The target is deoxyuridine 5'-triphosphate nucleotidohydrolase, the eukaryotic enzyme that breaks down dUTP and so helps keep uracil out of DNA.

Target sequence: MPNTEVLEVSENQAVLESKKRKLSVSITPQADSSKLLVKRLSEKAKLPVRGSSLAAGYDLYSAVEMVVPAKGKALVPTEISIALPEGTYGRVAPRSSLALNHFLDCGAGVIDADYRGPVSVLLFNFNDNDYTVKEGERIAQLILERIYTPEVVETDSLGSTDRGSKGYGSTGQF

Starting binder: GKLLETLEELDEYYFYMIMYYMEKLSNPDISEKEFEEAFKEYRKFWKLYIRVLKEIAELKRKLQ

Backbone model:
Amino acid sequence: MPNTEVLEVSENQAVLESKKRKLSVSITPQADSSKLLVKRLSEKAKLPVRGSSLAAGYDLYSAVEMVVPAKGKALVPTEISIALPEGTYGRVAPRSSLALNHFLDCGAGVIDADYRGPVSVLLFNFNDNDYTVKEGERIAQLILERIYTPEVVETDSLGSTDRGSKGYGSTGQF
Amino acid sequence: GKLLETLEELDEYYFYMIMYYMEKLSNPDISEKEFEEAFKEYRKFWKLYIRVLKEIAELKRKLQ
């Protein structure tokens, strides 16, 4: 009986969510789209915080202690999930202090606006020494960037511009 | 040697399992029960991953 009850609850919940979304589109979705929503997946997770009112990025925190091997890589969990504002993506960028002092860089740092899974940070270690990430350590930063994603249209011909085929290396002003 | 190769194979396997459960957890239609079960497995494989990376680092340091 529990599977049947769970299924019925799930179906009723789906109907309710559909109605809520319909009403929400009519009423308030634009205001909510201006926020960075964060769900903590565990009690170890920390909310992203900007270091100052003018900081470009929100700090991302490790949920664990772990090693990033010398000349190697590691995936580091934050144990958060996020909902990005409409028209943006999230870029996972290195912290300058870790890059300078410990040769840590970030890879695969694109978070799509519709991604709801756990956020993780891929760290590369270019140093000859292991780096130990501490639990709660700031390991990267999240930068929200506005993007434009128009439809791709194939064409045989591109229109002319004043620049024409004068590209990189042209004899323009210099 | 053979021990390092075994640890590196476990690293790859645990990374794959972490990615597998991250994909499940990213499903917008996942039920609360399925999420709890997948999150439990996700954390289990992450603990194994952390341990294997530590062992690889320690072994490589000893071989230097």

The starting design was a small protein of two helices joined by a short loop. Helix 2 did most of the work. Its W46 lay over L75, V76 and P77 of the target, and Y49 covered M66 and L75 while its side chain hydrogen-bonded to the backbone of L75. I50 covered V64 and M66, L53 met A74, F39 met L41, and Y42 met P118. Two charged pairs helped: binder R43 with target E79, and binder R61 with target D130. However, R43 also sat near K44 of the target, which carries the same charge. Helix 1 added F15 against L75, L25 against P118 and S26 against Y115.

Everything below, structures and outcomes alike, was computed by a model; nothing was measured. Each candidate was compared with the best design so far.

## Candidate 1: Y42F + Y49F + R61K

Y42F + Y49F + R61K was likely a large setback, so the best design so far stayed as it was. All three positions are on helix 2. Before the change, Y42 covered P118, Y49 covered M66 and L75 and bonded to the backbone of L75, and R61 paired with D130. The model could not place the new side chains with confidence, so their contacts are unknown. One possible reason is that phenylalanine lacks tyrosine's hydroxyl and cannot make a side-chain hydrogen bond at 49. The three mutations were not separated.

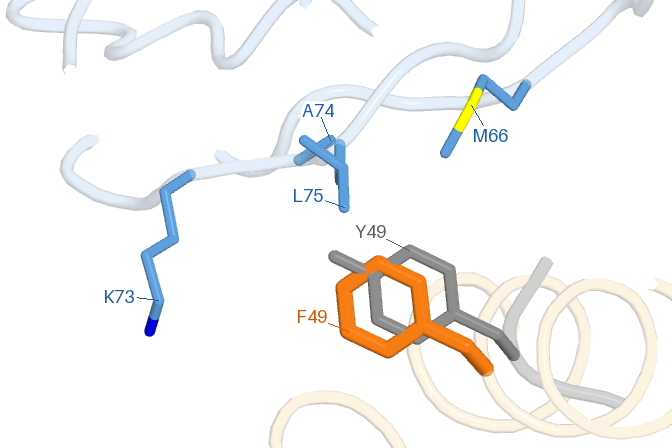
Close-up of Y49F beside M66, K73, A74 and L75 of the target, with the old side chain gray, the new one orange and the target blue. Here and below, any dashes link polar atoms that lie close in one sampled model; the text goes by what most predictions agree on, which may be fewer bonds.

## Candidate 2: W46I + L53W + A57R

The model suggested that W46I + L53W + A57R left affinity for the target far lower than before, and the mutations were dropped. On helix 2, I46 kept P77 but lost L75 and V76. W53 traded A74 for P69. R57, where alanine had made only slight contact, now covered V67 and paired with D130. The binder also shifted, bringing F15 to K73 and both M22 and Y42 to S120. Tryptophan may simply have been too large for leucine's place at 53, but the new contacts do not settle the matter.

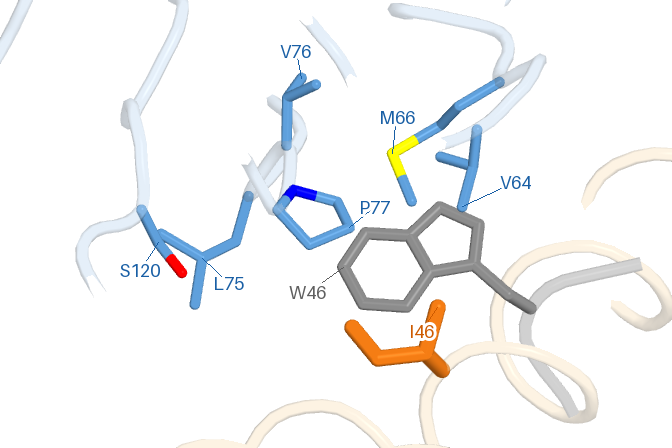
Close-up of W46I, with V64, M66, L75, V76, P77 and S120 of the target.

## Candidate 3: Y49M + L53Y

With Y49M + L53Y in place, the binder plausibly bound the target much worse, and the best design so far was kept. M49 retained only a faint touch on L75, losing both M66 and the hydrogen bond. Y53 did the opposite, keeping A74 and adding M66 and P69. Elsewhere F39 reached S42 and E79, and W46 now bonded to the backbone of L75. Methionine cannot replace tyrosine's hydrogen bond, which may be part of the reason, though L53Y could also have contributed.

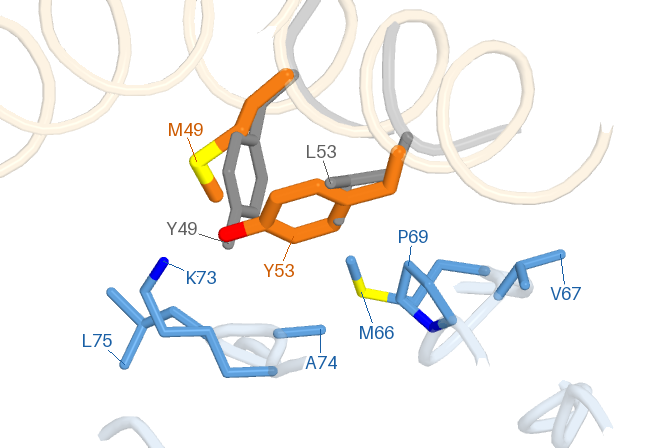
Close-up of L53Y and Y49M, with M66, V67, P69, K73, A74 and L75 of the target.

## Candidate 4: P28Q + Y49H

What P28Q + Y49H produced, where the target was concerned, was predicted to be tighter binding. Both mutations were carried forward. H49 gave up M66 but still covered L75 and bonded to its backbone. In the loop, P28 had made no steady contact, whereas Q28 lay against R116. F15 added L122, I18 added L75, M22 added S120, and binder R43 was no longer close to target K44. Histidine is smaller than tyrosine but still polar, which may be why the bond survived. The share owed to each mutation is unknown.

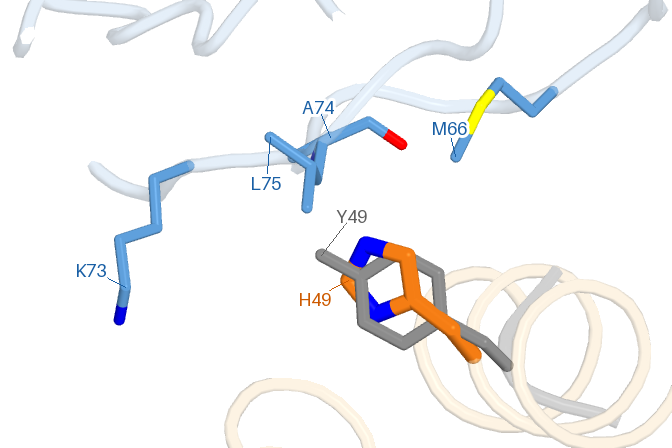
Close-up of Y49H, with M66, K73, A74 and L75 of the target.

## Candidate 5: M22E + Y42R + W46I

M22E + Y42R + W46I was likely an improvement, and all three mutations joined the best design so far. On helix 1, E22 covered P118 and hydrogen-bonded to S120, where M22 had only packed against S120. On helix 2, R42 kept P118 and gained a salt bridge with E79. I46 held P77 and met L7, but lost L75, V76 and S120. S26 now bonded to the backbone of R116, and the backbones of Q28 and I30 bonded to R21. Q28 left R116, and F39 left L41. Arginine's positive charge suits E79, a plausible contribution, though the mutations came as a set.

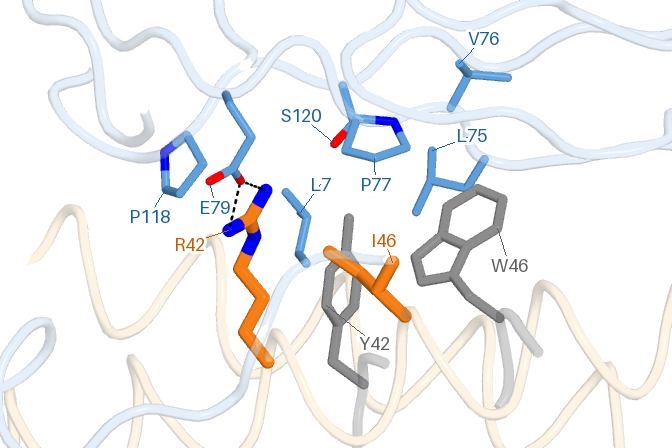
Close-up of W46I and Y42R, with L7, L75, V76, P77, E79, P118 and S120 of the target.

## Candidate 6: R43K + L59V

The model suggested that R43K + L59V left affinity for the target lower than before, so neither mutation was kept. R43, on helix 2, had become a hub: it covered L7, bonded to Q13 and to the backbones of E8 and L41, and paired with E79. K43 held none of these steadily. Position 59 had no steady contact before or after. The binder shifted, and the backbone bonds from Q28, I30 and S31 to R21 disappeared. Lysine keeps the charge but offers fewer hydrogen bonds than arginine, which may account for some of the loss.

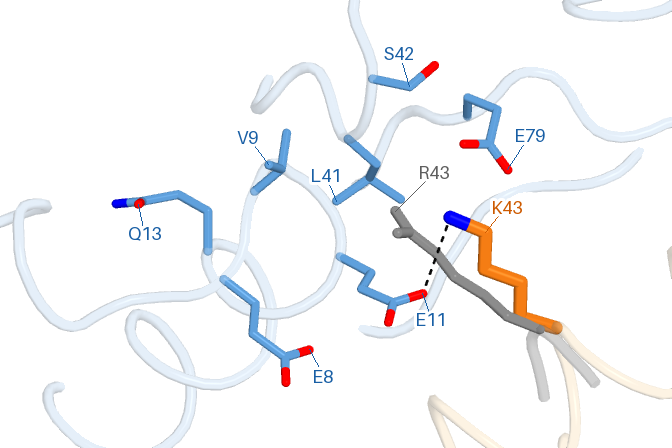
Close-up of R43K, with E8, V9, E11, Q13, L41, S42 and E79 of the target.

## Candidate 7: F39K + K40R + F45Y

With F39K + K40R + F45Y in place, the binder plausibly bound the target about the same, and the best design so far did not change. On helix 2, F39 had covered Q13, A14 and E17, while K40 had covered V9, E11 and A14 and paired with E11. Both new side chains lost all of this, and position 45 touched nothing either way. The S31 backbone bond to R21 also went. Binder E32 moved from K22 to R21 and E17. Since K22 and R21 are both positive, E32 could exchange one partner for the other, perhaps softening the losses.

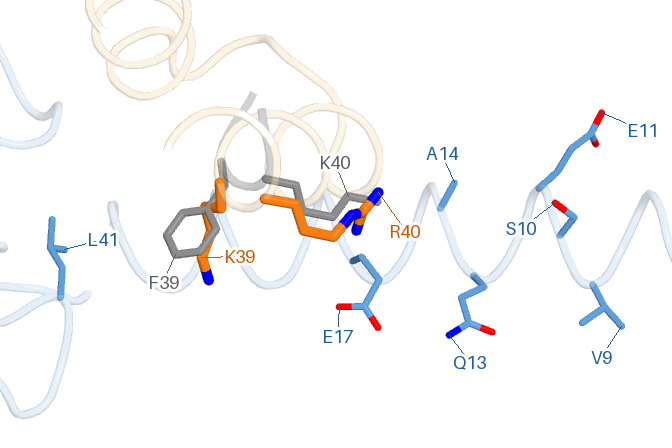
Close-up of K40R and F39K, with V9, S10, E11, Q13, A14, E17 and L41 of the target.

## Candidate 8: E12Y + S31G + K54P

What E12Y + S31G + K54P produced, where the target was concerned, was predicted to be essentially unaltered binding, and the mutations were not adopted. On helix 1, Y12 lost the salt bridge that E12 had made with K73, as expected for an uncharged side chain. In the loop, G31 kept only a trace of the backbone bond to R21. Position 54, on helix 2, grazed V67 before and after. E32 let go of K22, while binder K44 met V9 and A57 met P69. These small gains may have offset the losses.

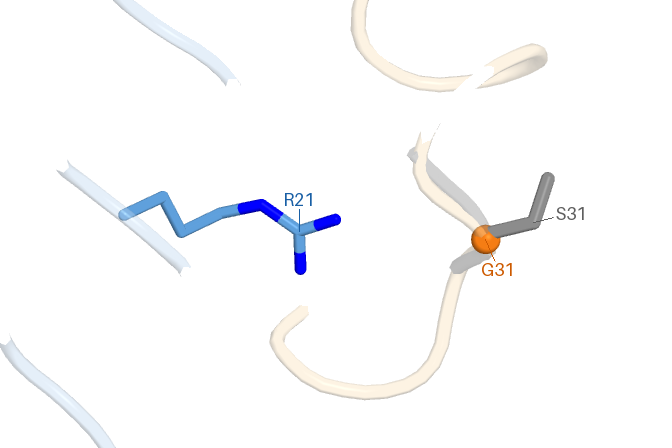
Close-up of S31G, with R21 of the target.

## Candidate 9: S31G + F45Y

S31G + F45Y was likely a setback, and the best design so far was retained. G31 no longer made the backbone bond to R21, and position 45 remained out of contact. Other losses came at positions that had not been mutated: S26 lost its bond to the backbone of R116, E32 its contact with K22, and I56 its contact with P69. Each of these mutations had already appeared in a different group without a predicted cost, so the contacts give no clear reason for the drop.

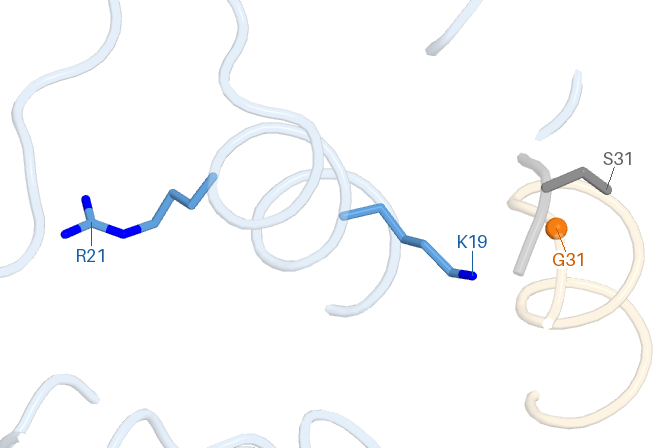
Close-up of S31G, with K19 and R21 of the target.

## Candidate 10: I30W + K40F + R43A

The model suggested that I30W + K40F + R43A left affinity for the target lower than before, and none of the three was kept. In the loop, W30 lost the backbone bond to R21. On helix 2, F40 lost V9, A14 and the salt bridge with E11, and A43 lost every contact R43 had made, including E79. The backbone bonds from Q28 and S31 to R21 went too, as did E32's contact with K22. Alanine has neither charge nor a polar group to offer E79, so R43A is a reasonable suspect, but not an isolated one.

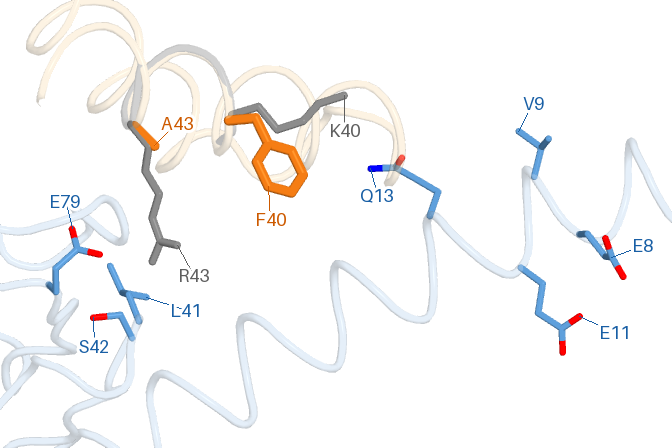
Close-up of R43A and K40F, with E8, V9, E11, Q13, L41, S42 and E79 of the target.

## Candidate 11: E12D + F15I + F35R

With E12D + F15I + F35R in place, the binder plausibly bound the target better, and all three mutations were carried forward. On helix 1, D12 preserved the salt bridge with K73, and I15 still covered K73 and L75 while losing L122. On helix 2, R35 gave up F35's contacts with E17, S18 and R21. The backbone bonds from Q28, I30 and S31 to R21 were lost. In return, F39 met L41, H49 met A74, and A57 met P69. Aspartate has the same charge as glutamate, which probably explains the surviving salt bridge. The source of the overall gain is less clear.

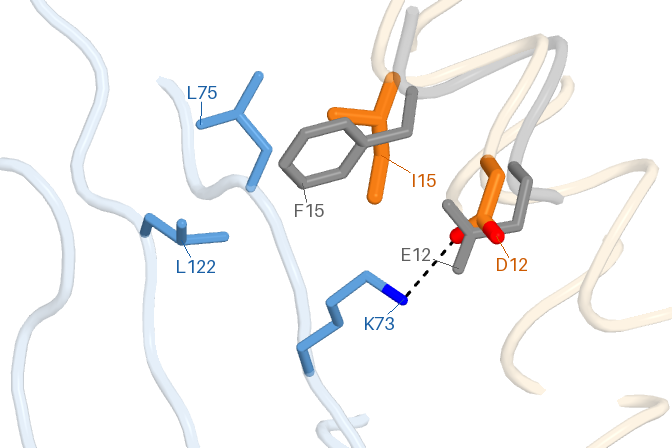
Close-up of F15I and E12D, with K73, L75 and L122 of the target.

## Candidate 12: E22M + R43K + H49Y

What E22M + R43K + H49Y produced, where the target was concerned, was predicted to be much weaker binding, and the best design so far stood. M22 still covered P118 but lost the hydrogen bond to S120, as a nonpolar side chain would. K43 lost both the backbone of L41 and the salt bridge with E79. Y49 kept L75 and its backbone bond, exchanging A74 for M66. On helix 1, D12 and I15 let go of K73, and I18 let go of L75. The three mutations cannot be ranked by blame.

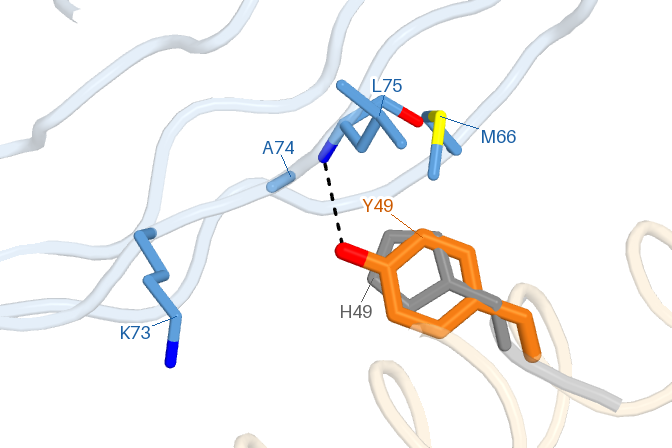
Close-up of H49Y, with M66, K73, A74 and L75 of the target.

## Candidate 13: D11A + F39E + R43K

D11A + F39E + R43K was likely close to a wash, and the mutations were set aside. On helix 1, D11 had only grazed K73, and A11 made no steady contact. On helix 2, E39 left L41 and came near E79, where two negative charges should repel. K43 again lost L41 and E79. H49 also left A74, and A57 left P69. On contacts alone a drop would have been expected, and nothing in them explains why none was predicted.

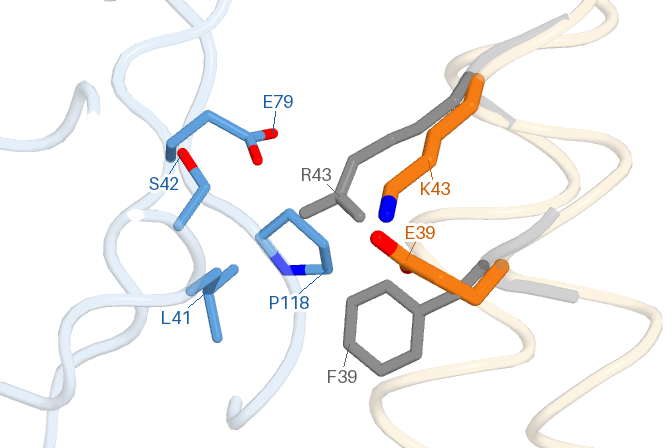
Close-up of R43K and F39E, with L41, S42, E79 and P118 of the target.

## Candidate 14: I50E + K54F

The model suggested that I50E + K54F left affinity for the target about where it was, so the best design so far was unchanged. On helix 2, I50 had covered V64 and M66; E50 kept only M66. F54 grazed V67 just as K54 had. L53 picked up M66. Glutamate's chain is long enough to lie against a neighbor despite its charge, which may be why the change was tolerated.

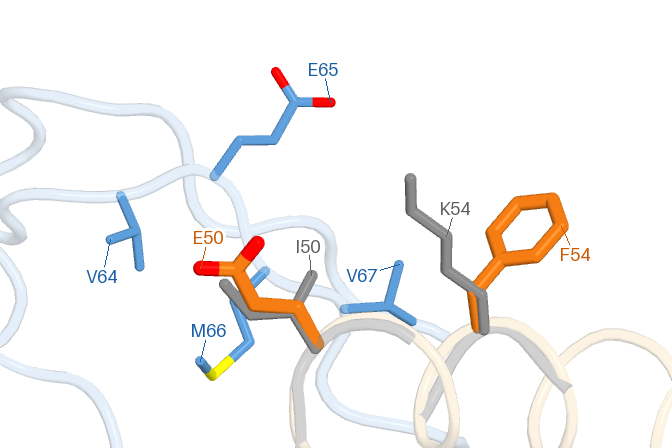
Close-up of I50E and K54F, with V64, E65, M66 and V67 of the target.

## Candidate 15: R43T + I46R

With R43T + I46R in place, the binder plausibly bound the target worse, and both mutations were dropped. T43 lost the backbone of L41 and the salt bridge with E79. R46 kept P77 and formed its own salt bridge with E79. Even so, I15 left L75, and S26 lost both its packing on R116 and its bond to that residue's backbone. Threonine is short and uncharged, so it could not stand in for R43; the new pair at 46 apparently did not make up the difference.

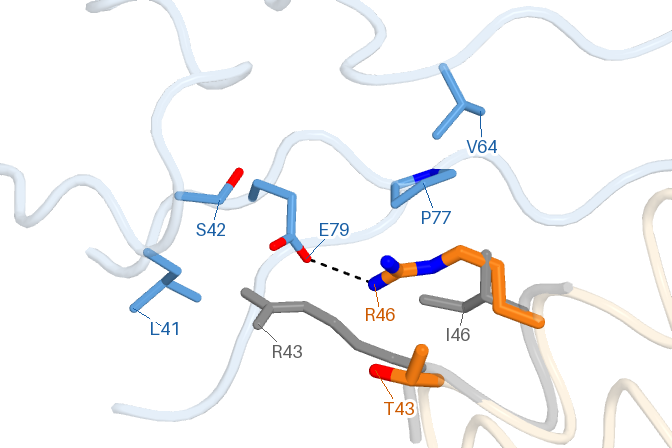
Close-up of I46R and R43T, with L41, S42, V64, P77 and E79 of the target.

## Candidate 16: I50Q + L53Y

What I50Q + L53Y produced, where the target was concerned, was predicted to be much weaker binding, and the best design so far was kept. Q50 left V64 and M66 and bonded to the backbone of E65. Y53 held V67, P69 and A74, and added K73 along with a bond to its backbone. S26 lost R116, and I56 lost P69. Glutamine is polar, so it may be a poor substitute for isoleucine against V64 and M66. The extra contacts at 53 did not rescue the candidate.

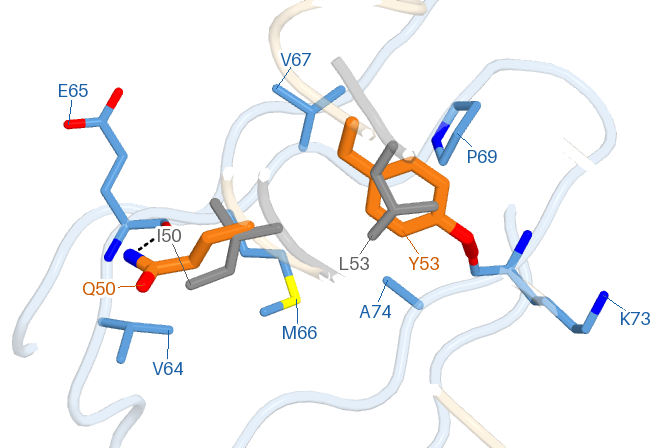
Close-up of L53Y and I50Q, with V64, E65, M66, V67, P69, K73 and A74 of the target.

## Candidate 17: E22D + E23Q + R42M

E22D + E23Q + R42M was likely a large setback, and none of it was adopted. On helix 1, D22 moved from P118 and S120 to Y115, and Q23 lost a faint touch on Y115. On helix 2, M42 kept P118 but lost the salt bridge with E79, since methionine has no charge. Q28 bonded to D114, and F39 met G117 and P118. Against that, D12 lost K73, L25 lost P118, and S26 lost Y115. The mutations were not tested apart.

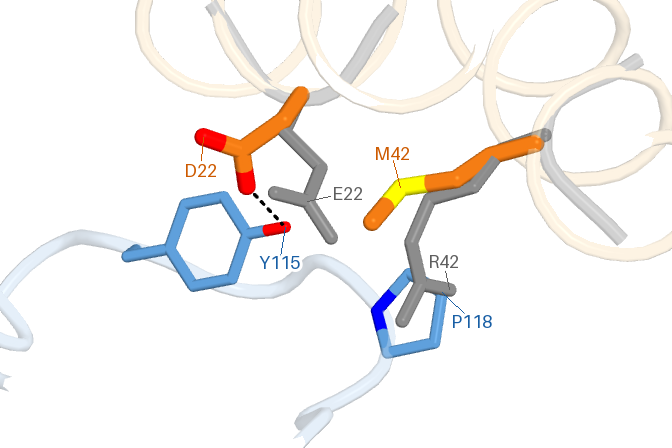
Close-up of E22D and R42M, with the old binder laid onto the new pose and Y115 and P118 of the target drawn.

## The final design and its lessons

The overall best was candidate 11, which also carried the mutations kept from candidates 4 and 5. It was predicted to bind far better than the starting design, with a confidently modelled interface.

Final binder: GKLLETLEELDDYYIYMIMYYEEKLSNQDISEKEREEAFKERRKFIKLHIRVLKEIAELKRKLQ

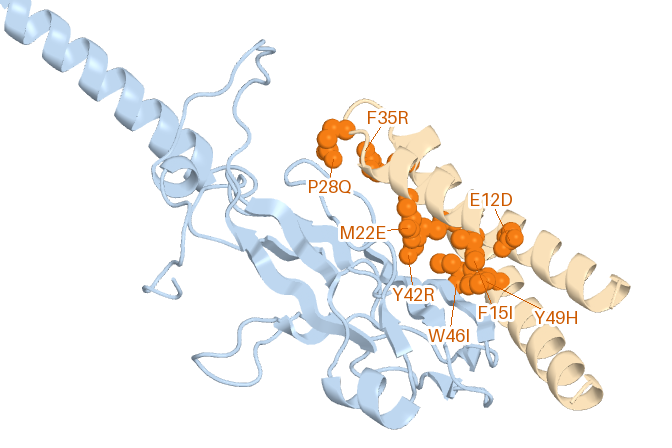
The whole final complex, with the target pale blue, the binder pale orange and the side chains that differ from the start shown as orange spheres.

The predictions favor a binder that matches each patch of this target with its own chemistry. Against the strand residues M66, A74 and L75, position 49 wants a polar side chain of moderate size that can bond to the backbone of L75. Histidine served best; phenylalanine, methionine and a return to tyrosine all sat in groups that fell far. Position 53 wants leucine, since tryptophan and tyrosine came with large predicted losses even when they added contacts. Isoleucine suits 50, where glutamate was tolerated but glutamine came with a large drop. Isoleucine also served at 15 and 46, although W46I appeared in both a losing group and a winning one.

Around E79, the predictions favor positive charge. Arginine at 42 also covers P118, and arginine at 43 also reaches the backbone of L41. Replacing R43 usually accompanied a loss, but once it did not, so that lesson is softer. Glutamate at 22 suits P118 and S120; methionine and the shorter aspartate both came in groups that fell far. An acid at 12 pairs with K73, yet tyrosine there was once tolerated.

Positions 39 and 40 accepted change in at least one group, and 45, 54 and 59 offered little contact to improve. The main things to avoid are uncharged side chains at 42, large aromatics at 53, and trusting a new contact by itself: several candidates gained salt bridges or hydrogen bonds and were still predicted to bind worse. Most mutations were tested in company, so these are leanings, not proofs.